# Shaping a minibinder against a DinB-like domain-containing protein

Target sequence: MERAQLVKHLMGGEAFMPIDKVLKEVSFDKIGERLHGLPYSFYEVFYHITYTQKDILDYITLDDYKTPKWPEGYWDKKRSPKTKEEWEELKSNFFKERQDLAAYILNENNDLNKPVKNSEDHTLLRELLLVVEHNAYHTGQLILLLRLLGDH

Starting minibinder, 89 residues: SVFDQIETPEFKRGDVALLKSMARSLLGRWGDSDEVRAIVAELERVTGQDEAERVWARLAAAATREFARRVPGGAELAPIYAELLRPPV

The predicted pose of the binder on its target:
Amino acid sequence: MERAQLVKHLMGGEAFMPIDKVLKEVSFDKIGERLHGLPYSFYEVFYHITYTQKDILDYITLDDYKTPKWPEGYWDKKRSPKTKEEWEELKSNFFKERQDLAAYILNENNDLNKPVKNSEDHTLLRELLLVVEHNAYHTGQLILLLRLLGDH
Amino acid sequence: SVFDQIETPEFKRGDVALLKSMARSLLGRWGDSDEVRAIVAELERVTGQDEAERVWARLAAAATREFARRVPGGAELAPIYAELLRPPV
């Protein structure tokens, strides 16, 4: 029950529109625009959601985890995928990695209250709650961007 | 975790370098406004975090007024635009 409830919150939709629905509503030709001088696009926010979720999954699961270095200027170099295939691949990676995290949490051999493999004090529960909170915050930003794009 | 090192790209605490980068984006859109140009120029000279945040708040407010005035439907959408300009905490 506890683990199933945590996975429900990871998927979203308990309190507000899930990211799954938000991603269905945006069109590919609109994801790269930094609307009205905003310092990010829909694509850049979703890329950040995916990147952070993947990094947390790696932090809890990998034996040889290395903290990724933030690439210098990467926000300014790529504001959208080059092709629709890259966009579809990014979405696919997000959902697969979310499912991998969900499966890890549902495995009762993984103690929610013990530090994850790569930390002395960061519990699995803490890392999951960071993903839930971070995904929820940025999904709200994606919804607002859809409204500026003129109805979604 | 990377979360302690990397927050959202444009939304982590809004360190001085990030705020200057964000200001250049607003300048690209609203640079025909004397007010926006002046505030961006002021922000480019700032080195302290607290001052940068205060100047950014003024810049975001100025950009929001331009959006409200000039973008079709902007008066109604201005609170959304302003919210999207808030730097991460």
């Amino acid at each position: 029950m506890e683990r199933a409830q945590l996975v429900k919150h990871l998927m979203g939709g308990e309190a507000f529109m899930p990211i799954d629905k938000v991603l269905k509503e945006v069109s590919f030709d609109k994801i790269g625009e930094r609307l009205h001088g905003l310092p990010y696009s829909f694509y850049e926010v979703f890329y950040h959601i995916t990147y952070t979720q993947k990094d947390i999954l790696d932090y809890i699961t990998l034996d040889d985890y290395k903290t990724p270095k933030w690439p210098e200027g990467y926000w300014d170099k790529k504001r959208s995928p080059k092709t629709k295939e890259e966009w579809e691949e990014l979405k696919s990676n997000f959902f697969k990695e979310r499912q991998d995290l969900a499966a890890y949490i549902l495995n009762e051999n993984n103690d929610l209250n013990k530090p994850v493999k790569n930390s002395e004090d960061h519990t699995l529960l803490r890392e999951l709650l960071l993903v839930v909170e971070h995904n929820a915050y940025h999904t709200g930003q994606l919804i607002l961007l859809l409204r500026l794009l003129g109805d979604h | 975790s990377v979360f302690d090192q990397i927050e959202t790209p444009e939304f982590k605490r809004g360190d001085v370098a990030l705020l200057k980068s964000m200001a250049r984006s607003l300048l690209g859109r609203w640079g025909d406004s004397d007010e926006v140009r002046a505030i961006v120029a002021e922000l480019e000279r700032v080195t302290g975090q607290d001052e940068a945040e205060r100047v950014w708040a003024r810049l975001a407010a100025a950009a929001t007024r331009e959006f409200a005035r000039r973008v079709p439907g902007g008066a109604e959408l201005a609170p959304i635009y302003a919210e999207l300009l808030r730097p991460p905490v």

The target is a DinB-like domain-containing protein, possibly shown here as a single domain. The binder's N-terminal loop lies against target helices that carry Asp55, Tyr59, Arg126 and Leu130. Binder helices 1, 3 and 4 gather around the target loop from His36 to Tyr40, and helix 4 also covers a nonpolar patch formed by target Leu144, Leu145 and Leu148.

All structures and outcomes here are computed rather than measured, so read every effect on binding as a prediction. Each trial applies its substitutions to the running best, initially the starting design, and they carry forward only if the result ranks higher.

## The N-terminal loop and the helices behind it

Trial 1, Val2Ile + Thr8Ser + Ser21Glu, ranks about level with the starting design. Binder Ile2 keeps valine's backbone hydrogen bond to target Asp55, adds another to target Tyr74, and rests against the rings of target Trp70 and Tyr74. Binder positions 8 and 21 have no lasting contact before or after. The added contacts bring no net gain, and the running best is unchanged.

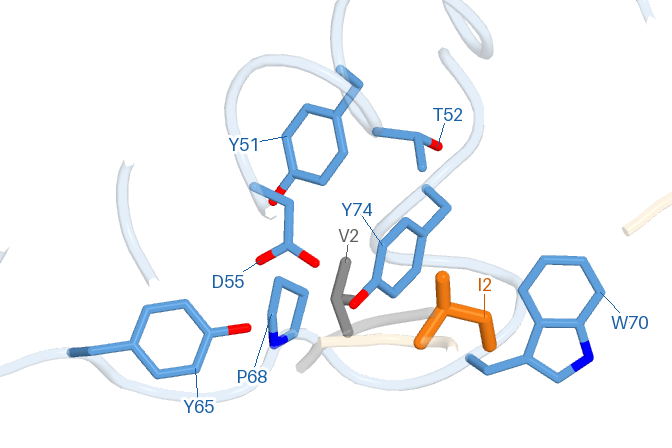
Val2Ile, with the old side chain in gray, the new one in orange, and target residues including Asp55, Trp70 and Tyr74 in blue. These views use one predicted model apiece and draw its polar contacts as dashes; the text goes by what most predictions agree on, which may be fewer bonds.

In trial 2, Ile6Ala + Phe11Glu + Phe67Trp ranks lower. Binder Trp67 meets target His36 and Leu148 just as phenylalanine does, so the larger ring finds no new partner. Binder Ala6 stays off the target, while Glu11 only grazes target Trp70. Hydrogen bonds appear elsewhere, but the binder's first residues lose their contacts with target Tyr59 and Asp55, which may contribute to the drop.

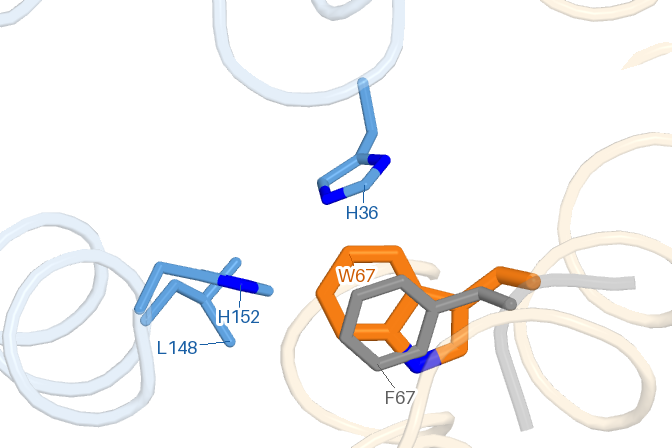
Phe67Trp beside target His36, Leu148 and His152.

Phe3Leu + Ile6Thr + Leu77Arg, trial 3, leaves the ranking essentially unchanged and is not kept. Binder Leu3 still covers target Leu130 and His134, suggesting that another nonpolar side chain can serve here, and Thr6 makes no steady contact. Binder Arg77 trades packing against target Leu148 for a salt bridge to target Asp151. A backbone hydrogen bond to target Arg126 appears as the one to Asp55 disappears, so gains and losses may cancel.

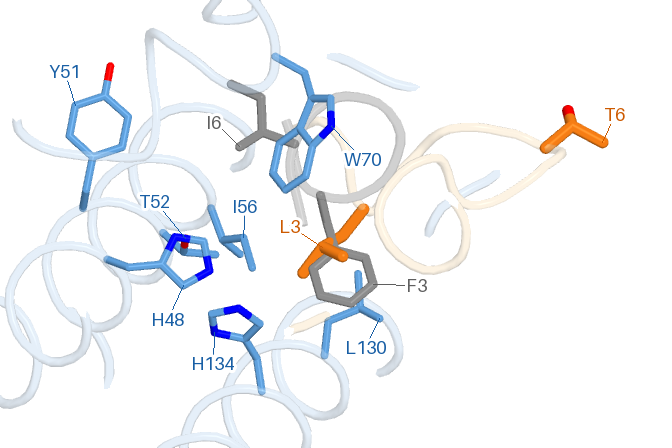
Phe3Leu + Ile6Thr, with target residues including Thr52, Ile56, Leu130 and His134.

Trial 4 makes Ile6Arg + Glu53Leu, which ranks higher and becomes the running best. Neither binder position holds a contact with the target, before or after, although binder Leu18 now settles against target Pro71. Both substitutions make the binder's net charge more positive, and leucine suits a helix, but the contacts do not directly explain the result. Both carry forward.

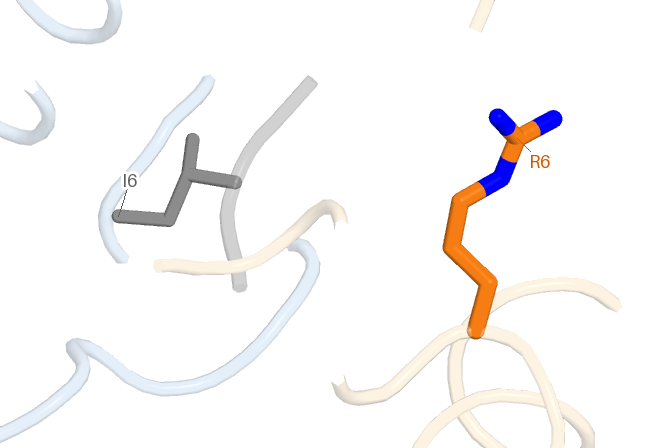
Ile6Arg, with the old binder laid onto the new pose and no target residue near enough to draw.

## Around the target's His36 loop and leucine patch

With Trp30Leu + Val89Pro, trial 5 ranks far lower than the running best. Binder Trp30 hydrogen-bonds to the backbone of target His36, whereas leucine has no side-chain donor and loses touch with the target. At the binder's tail, position 89 moves from target Trp70 to Tyr137. The missing hydrogen bond is a plausible cause, though its effect cannot be separated from the proline's.

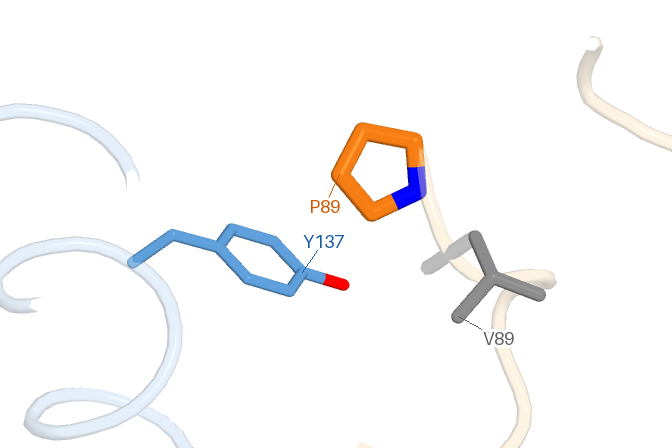
Val89Pro near target Tyr137, with the old binder laid onto the new pose.

Trial 6, Ser25Val + Leu26Phe, also ranks far lower. Binder Val25 keeps serine's contact with target Pro39 and reaches target Arg34. Binder Leu26 only brushes target Gly37, while Phe26 presses against both Gly37 and Pro39. More contact need not mean a better fit: helix 1 may have little room for bulk beside this loop, and valine both lacks serine's hydroxyl and branches close to the backbone.

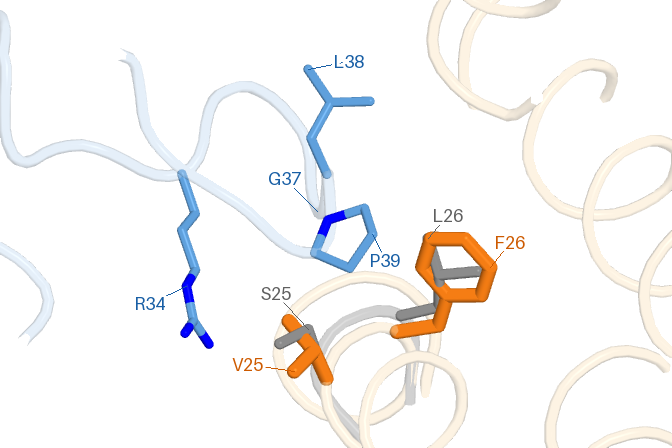
Ser25Val + Leu26Phe against target Arg34, Gly37, Leu38 and Pro39.

In trial 7, Gln5Trp + Phe11Met + Leu84Phe ranks much lower. Binder Leu84 nestles among target Leu38, Tyr40, Gln141, Leu144, Leu145 and Leu148, with a backbone hydrogen bond to Tyr40. Phenylalanine reaches the same residues, but that bond is gone and the pose shifts, as might happen if the ring is too large for the pocket. Binder Trp5 also gives up glutamine's contact with target Thr67, and Met11 only skims target Trp70, where Phe11 rests.

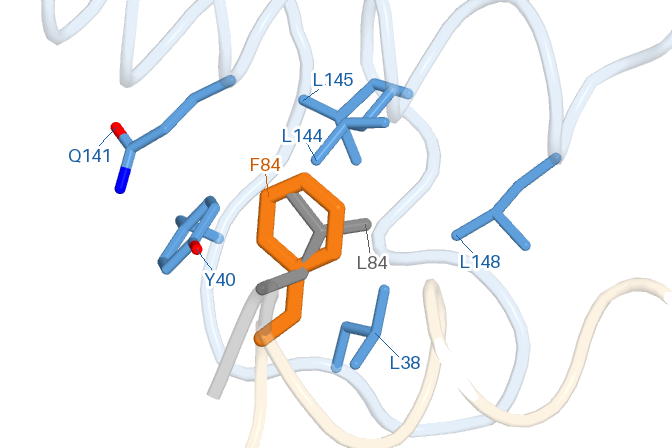
Leu84Phe among target Leu38, Tyr40, Gln141, Leu144, Leu145 and Leu148.

Phe67His + Tyr81His + Glu83Gln ranks far lower in trial 8. Both new histidines hydrogen-bond to target His36, and binder Gln83 stays against target Leu144. However, binder position 81 no longer packs against His36, and binder Trp30 and Val71 lose their own contacts with it. The larger, less polar rings of phenylalanine and tyrosine probably help hold this whole group around the target loop.

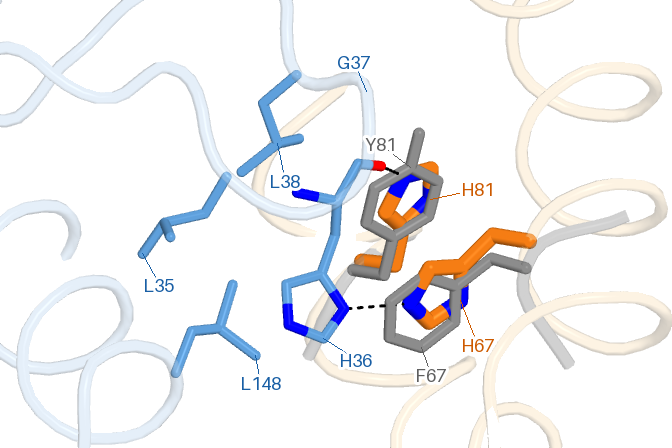
Tyr81His + Phe67His, with target residues including His36, Leu38 and Leu148.

Trial 9 pairs Glu83Lys + Leu84Gln and ranks far lower. Binder Lys83 still lies on target Leu144 despite the reversed charge. Binder Gln84 retains the backbone hydrogen bond to target Tyr40 and bonds to the backbone of target Gln141, but loses leucine's packing against Tyr40 and Leu148. Burying an amide among leucines means stripping away its water, a cost the new bond may not repay.

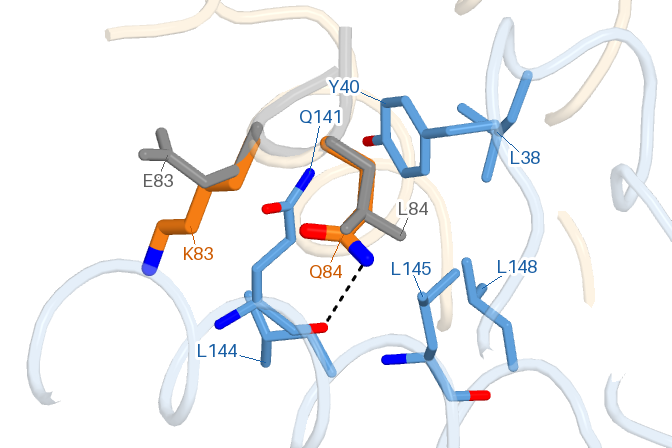
Leu84Gln + Glu83Lys, with target residues including Tyr40, Gln141 and Leu144.

## The chain ends and helix 4

In trial 10, Ser1Phe + Asp4Lys + Pro88Glu ranks lower. Binder Asp4 forms a salt bridge with target Arg126 and hydrogen bonds with target Tyr59 and His122. Lysine, which shares arginine's positive charge, keeps none of these bonds. Binder Phe1 finds new nonpolar partners, including target Ile56 and Tyr74, but binder Phe3 and Val2 lose those same partners. Binder position 88 remains marginal. Charge repulsion and a rearranged loop are both plausible costs.

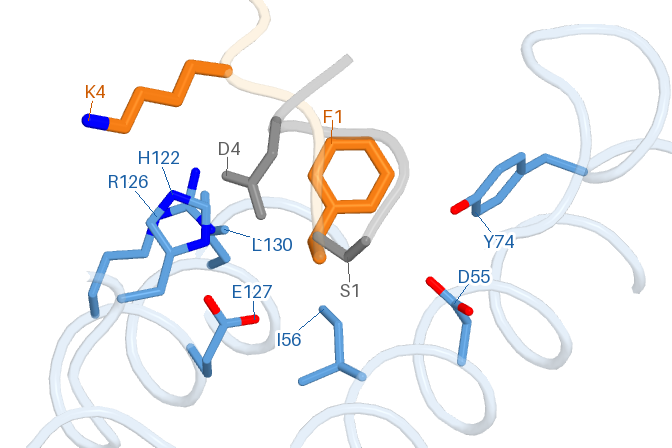
Ser1Phe + Asp4Lys, with target residues including Ile56, Tyr74, His122 and Arg126.

Val2Arg + Leu84Ser + Val89Asn, trial 11, ranks far lower. Binder Arg2 gains a salt bridge to target Asp55 but leaves target Trp70 and Tyr74, and binder Asn89 also lets go of Trp70. Binder Ser84 keeps its backbone hydrogen bond, yet of the pocket's lining it packs only against target Leu38, and the pose shifts. An underfilled pocket probably adds to the losses at the chain ends.

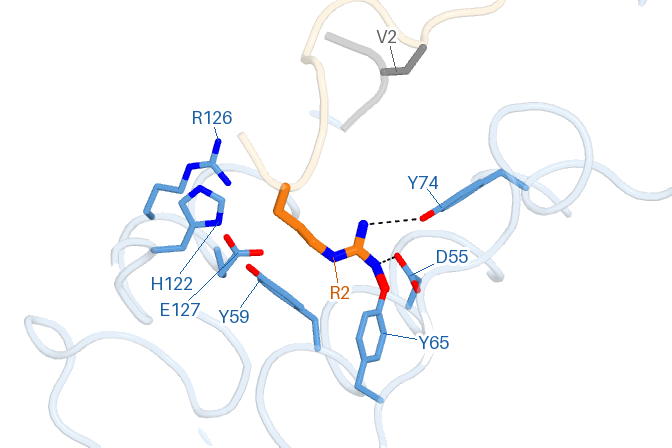
Val2Arg near target Asp55, Tyr59 and Tyr65, with the old binder laid onto the new pose.

Trial 12, Arg29Ile + Leu84Met, ranks much lower. In the running best, binder Arg29 lies along target His36 and Gly37 while Leu84 fills its pocket. The variant cannot be placed reliably on the target, so there are no new contacts to explain the outcome.

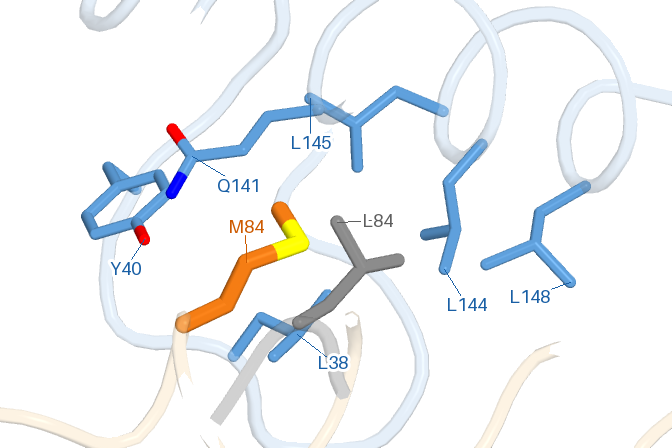
Leu84Met, with target residues including Leu38, Tyr40 and Leu145.

Trial 13 combines Glu83Lys + Leu84Met + Val89Ser and likewise ranks far lower. The placement is again uncertain, leaving unknown whether binder positions 83 and 89 still reach target Leu144 and Trp70. Leu84Met is common to this trial and the previous one, hinting that the pocket prefers leucine's branched shape to a flexible chain of similar size, though neither trial isolates it.

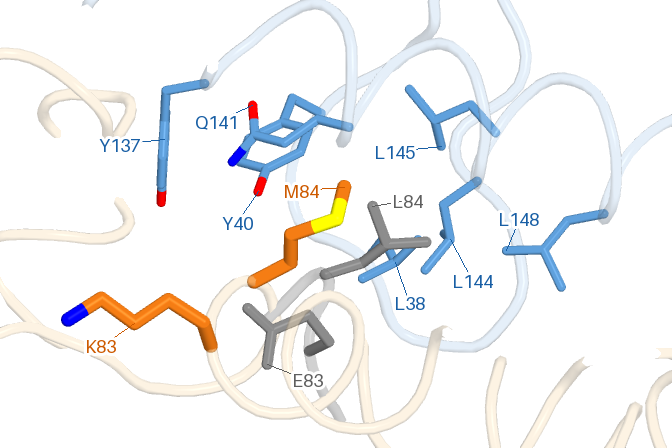
Leu84Met + Glu83Lys, with target residues including Tyr40, Tyr137, Gln141 and Leu144.

## The target's Trp70 loop and neighboring helices

In trial 14, Asp15Gln + Ser21Arg + Val71Gln ranks higher, and all three substitutions join the running best. Binder Gln15 preserves aspartate's hydrogen bond to target Trp70 and, being longer, also lies against that residue. Where binder Ser21 has no steady partner, arginine reaches the backbone of target Trp75 with a hydrogen bond and touches target Lys77. Binder Leu18 and Met22 now meet Trp75 too, while binder Gln71 keeps valine's contact with target His36. Broader contact along helix 1 is the likely benefit, although no single substitution can be credited.

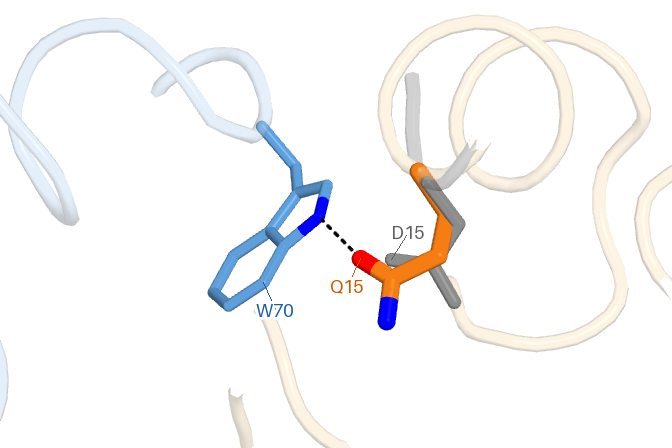
Asp15Gln beside target Trp70.

Phe3Glu + Leu18Gln ranks lower than this new running best in trial 15. Binder Phe3 sits among target Thr52, Ile56, Leu130 and His134, whereas glutamate scarcely reaches Leu130. Binder Gln18 holds on to target Pro71 but loses leucine's contacts with target Trp70 and Trp75. Both substitutions put polar groups against largely nonpolar surfaces, which probably accounts for the decline.

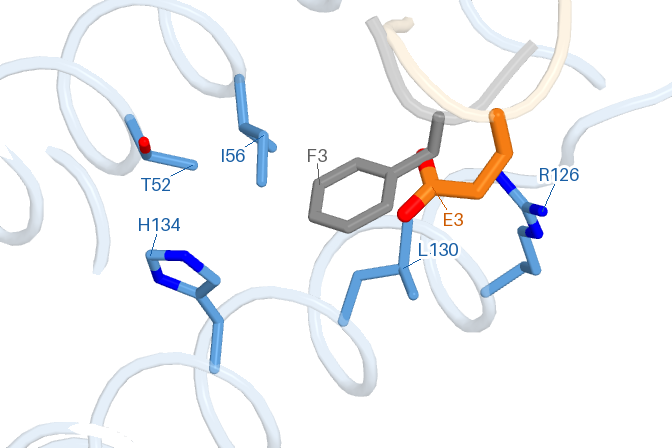
Phe3Glu, with target Thr52, Ile56, Arg126, Leu130 and His134.

Trial 16, Leu85Ile + Val89Tyr, ranks lower as well. Binder Ile85 keeps contact with target Leu38 but not Pro39. Binder Tyr89 retains the backbone hydrogen bond to target His48 while losing valine's packing against target Tyr137. Binder Leu84 also stops packing against target Tyr40, so the changed shapes may unsettle the end of helix 4.

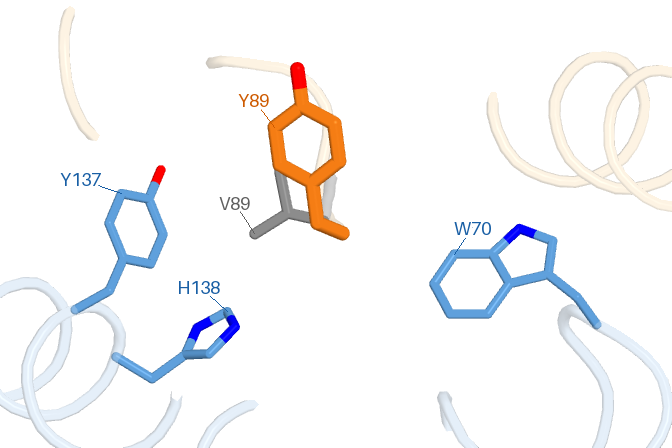
Val89Tyr near target Trp70, Tyr137 and His138.

## The whole interface

The overall best is the design from trial 14, carrying Ile6Arg + Asp15Gln + Ser21Arg + Glu53Leu + Val71Gln. It ranks far higher than the starting design, and its interface is predicted with confidence.

Final sequence: SVFDQRETPEFKRGQVALLKRMARSLLGRWGDSDEVRAIVAELERVTGQDEALRVWARLAAAATREFARRQPGGAELAPIYAELLRPPV

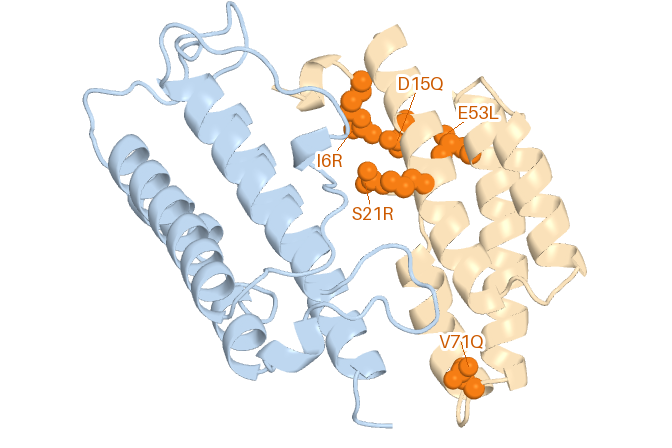
The final complex, with the target in pale blue, the binder in pale orange, and side chains that differ from the start as orange spheres.

The predictions favor leucine at binder position 84, in the pocket between target Tyr40 and the leucine patch. Every design with an aromatic, polar, small or unbranched replacement ranks far lower, though each carries other substitutions. Around the target's His36 loop, they favor the binder's large aromatics Trp30, Phe67 and Tyr81, together with a small Ser25 and the long Arg29. Of these, Ser25, Trp30 and Tyr81 hydrogen-bond to the target backbone.

At the binder's N-terminus, the models prefer a nonpolar side chain at position 3, phenylalanine or leucine, and aspartate at position 4 facing target Arg126. Along helix 1, they favor long hydrogen-bonding side chains at 15 and 21, with nonpolar Leu18 and Met22 against the target's Trp70 to Trp75 stretch. They disfavor polar groups on the nonpolar patches, a positive charge beside target Arg126, extra bulk at binder positions 25 and 26, and new contacts that come at the expense of these anchors.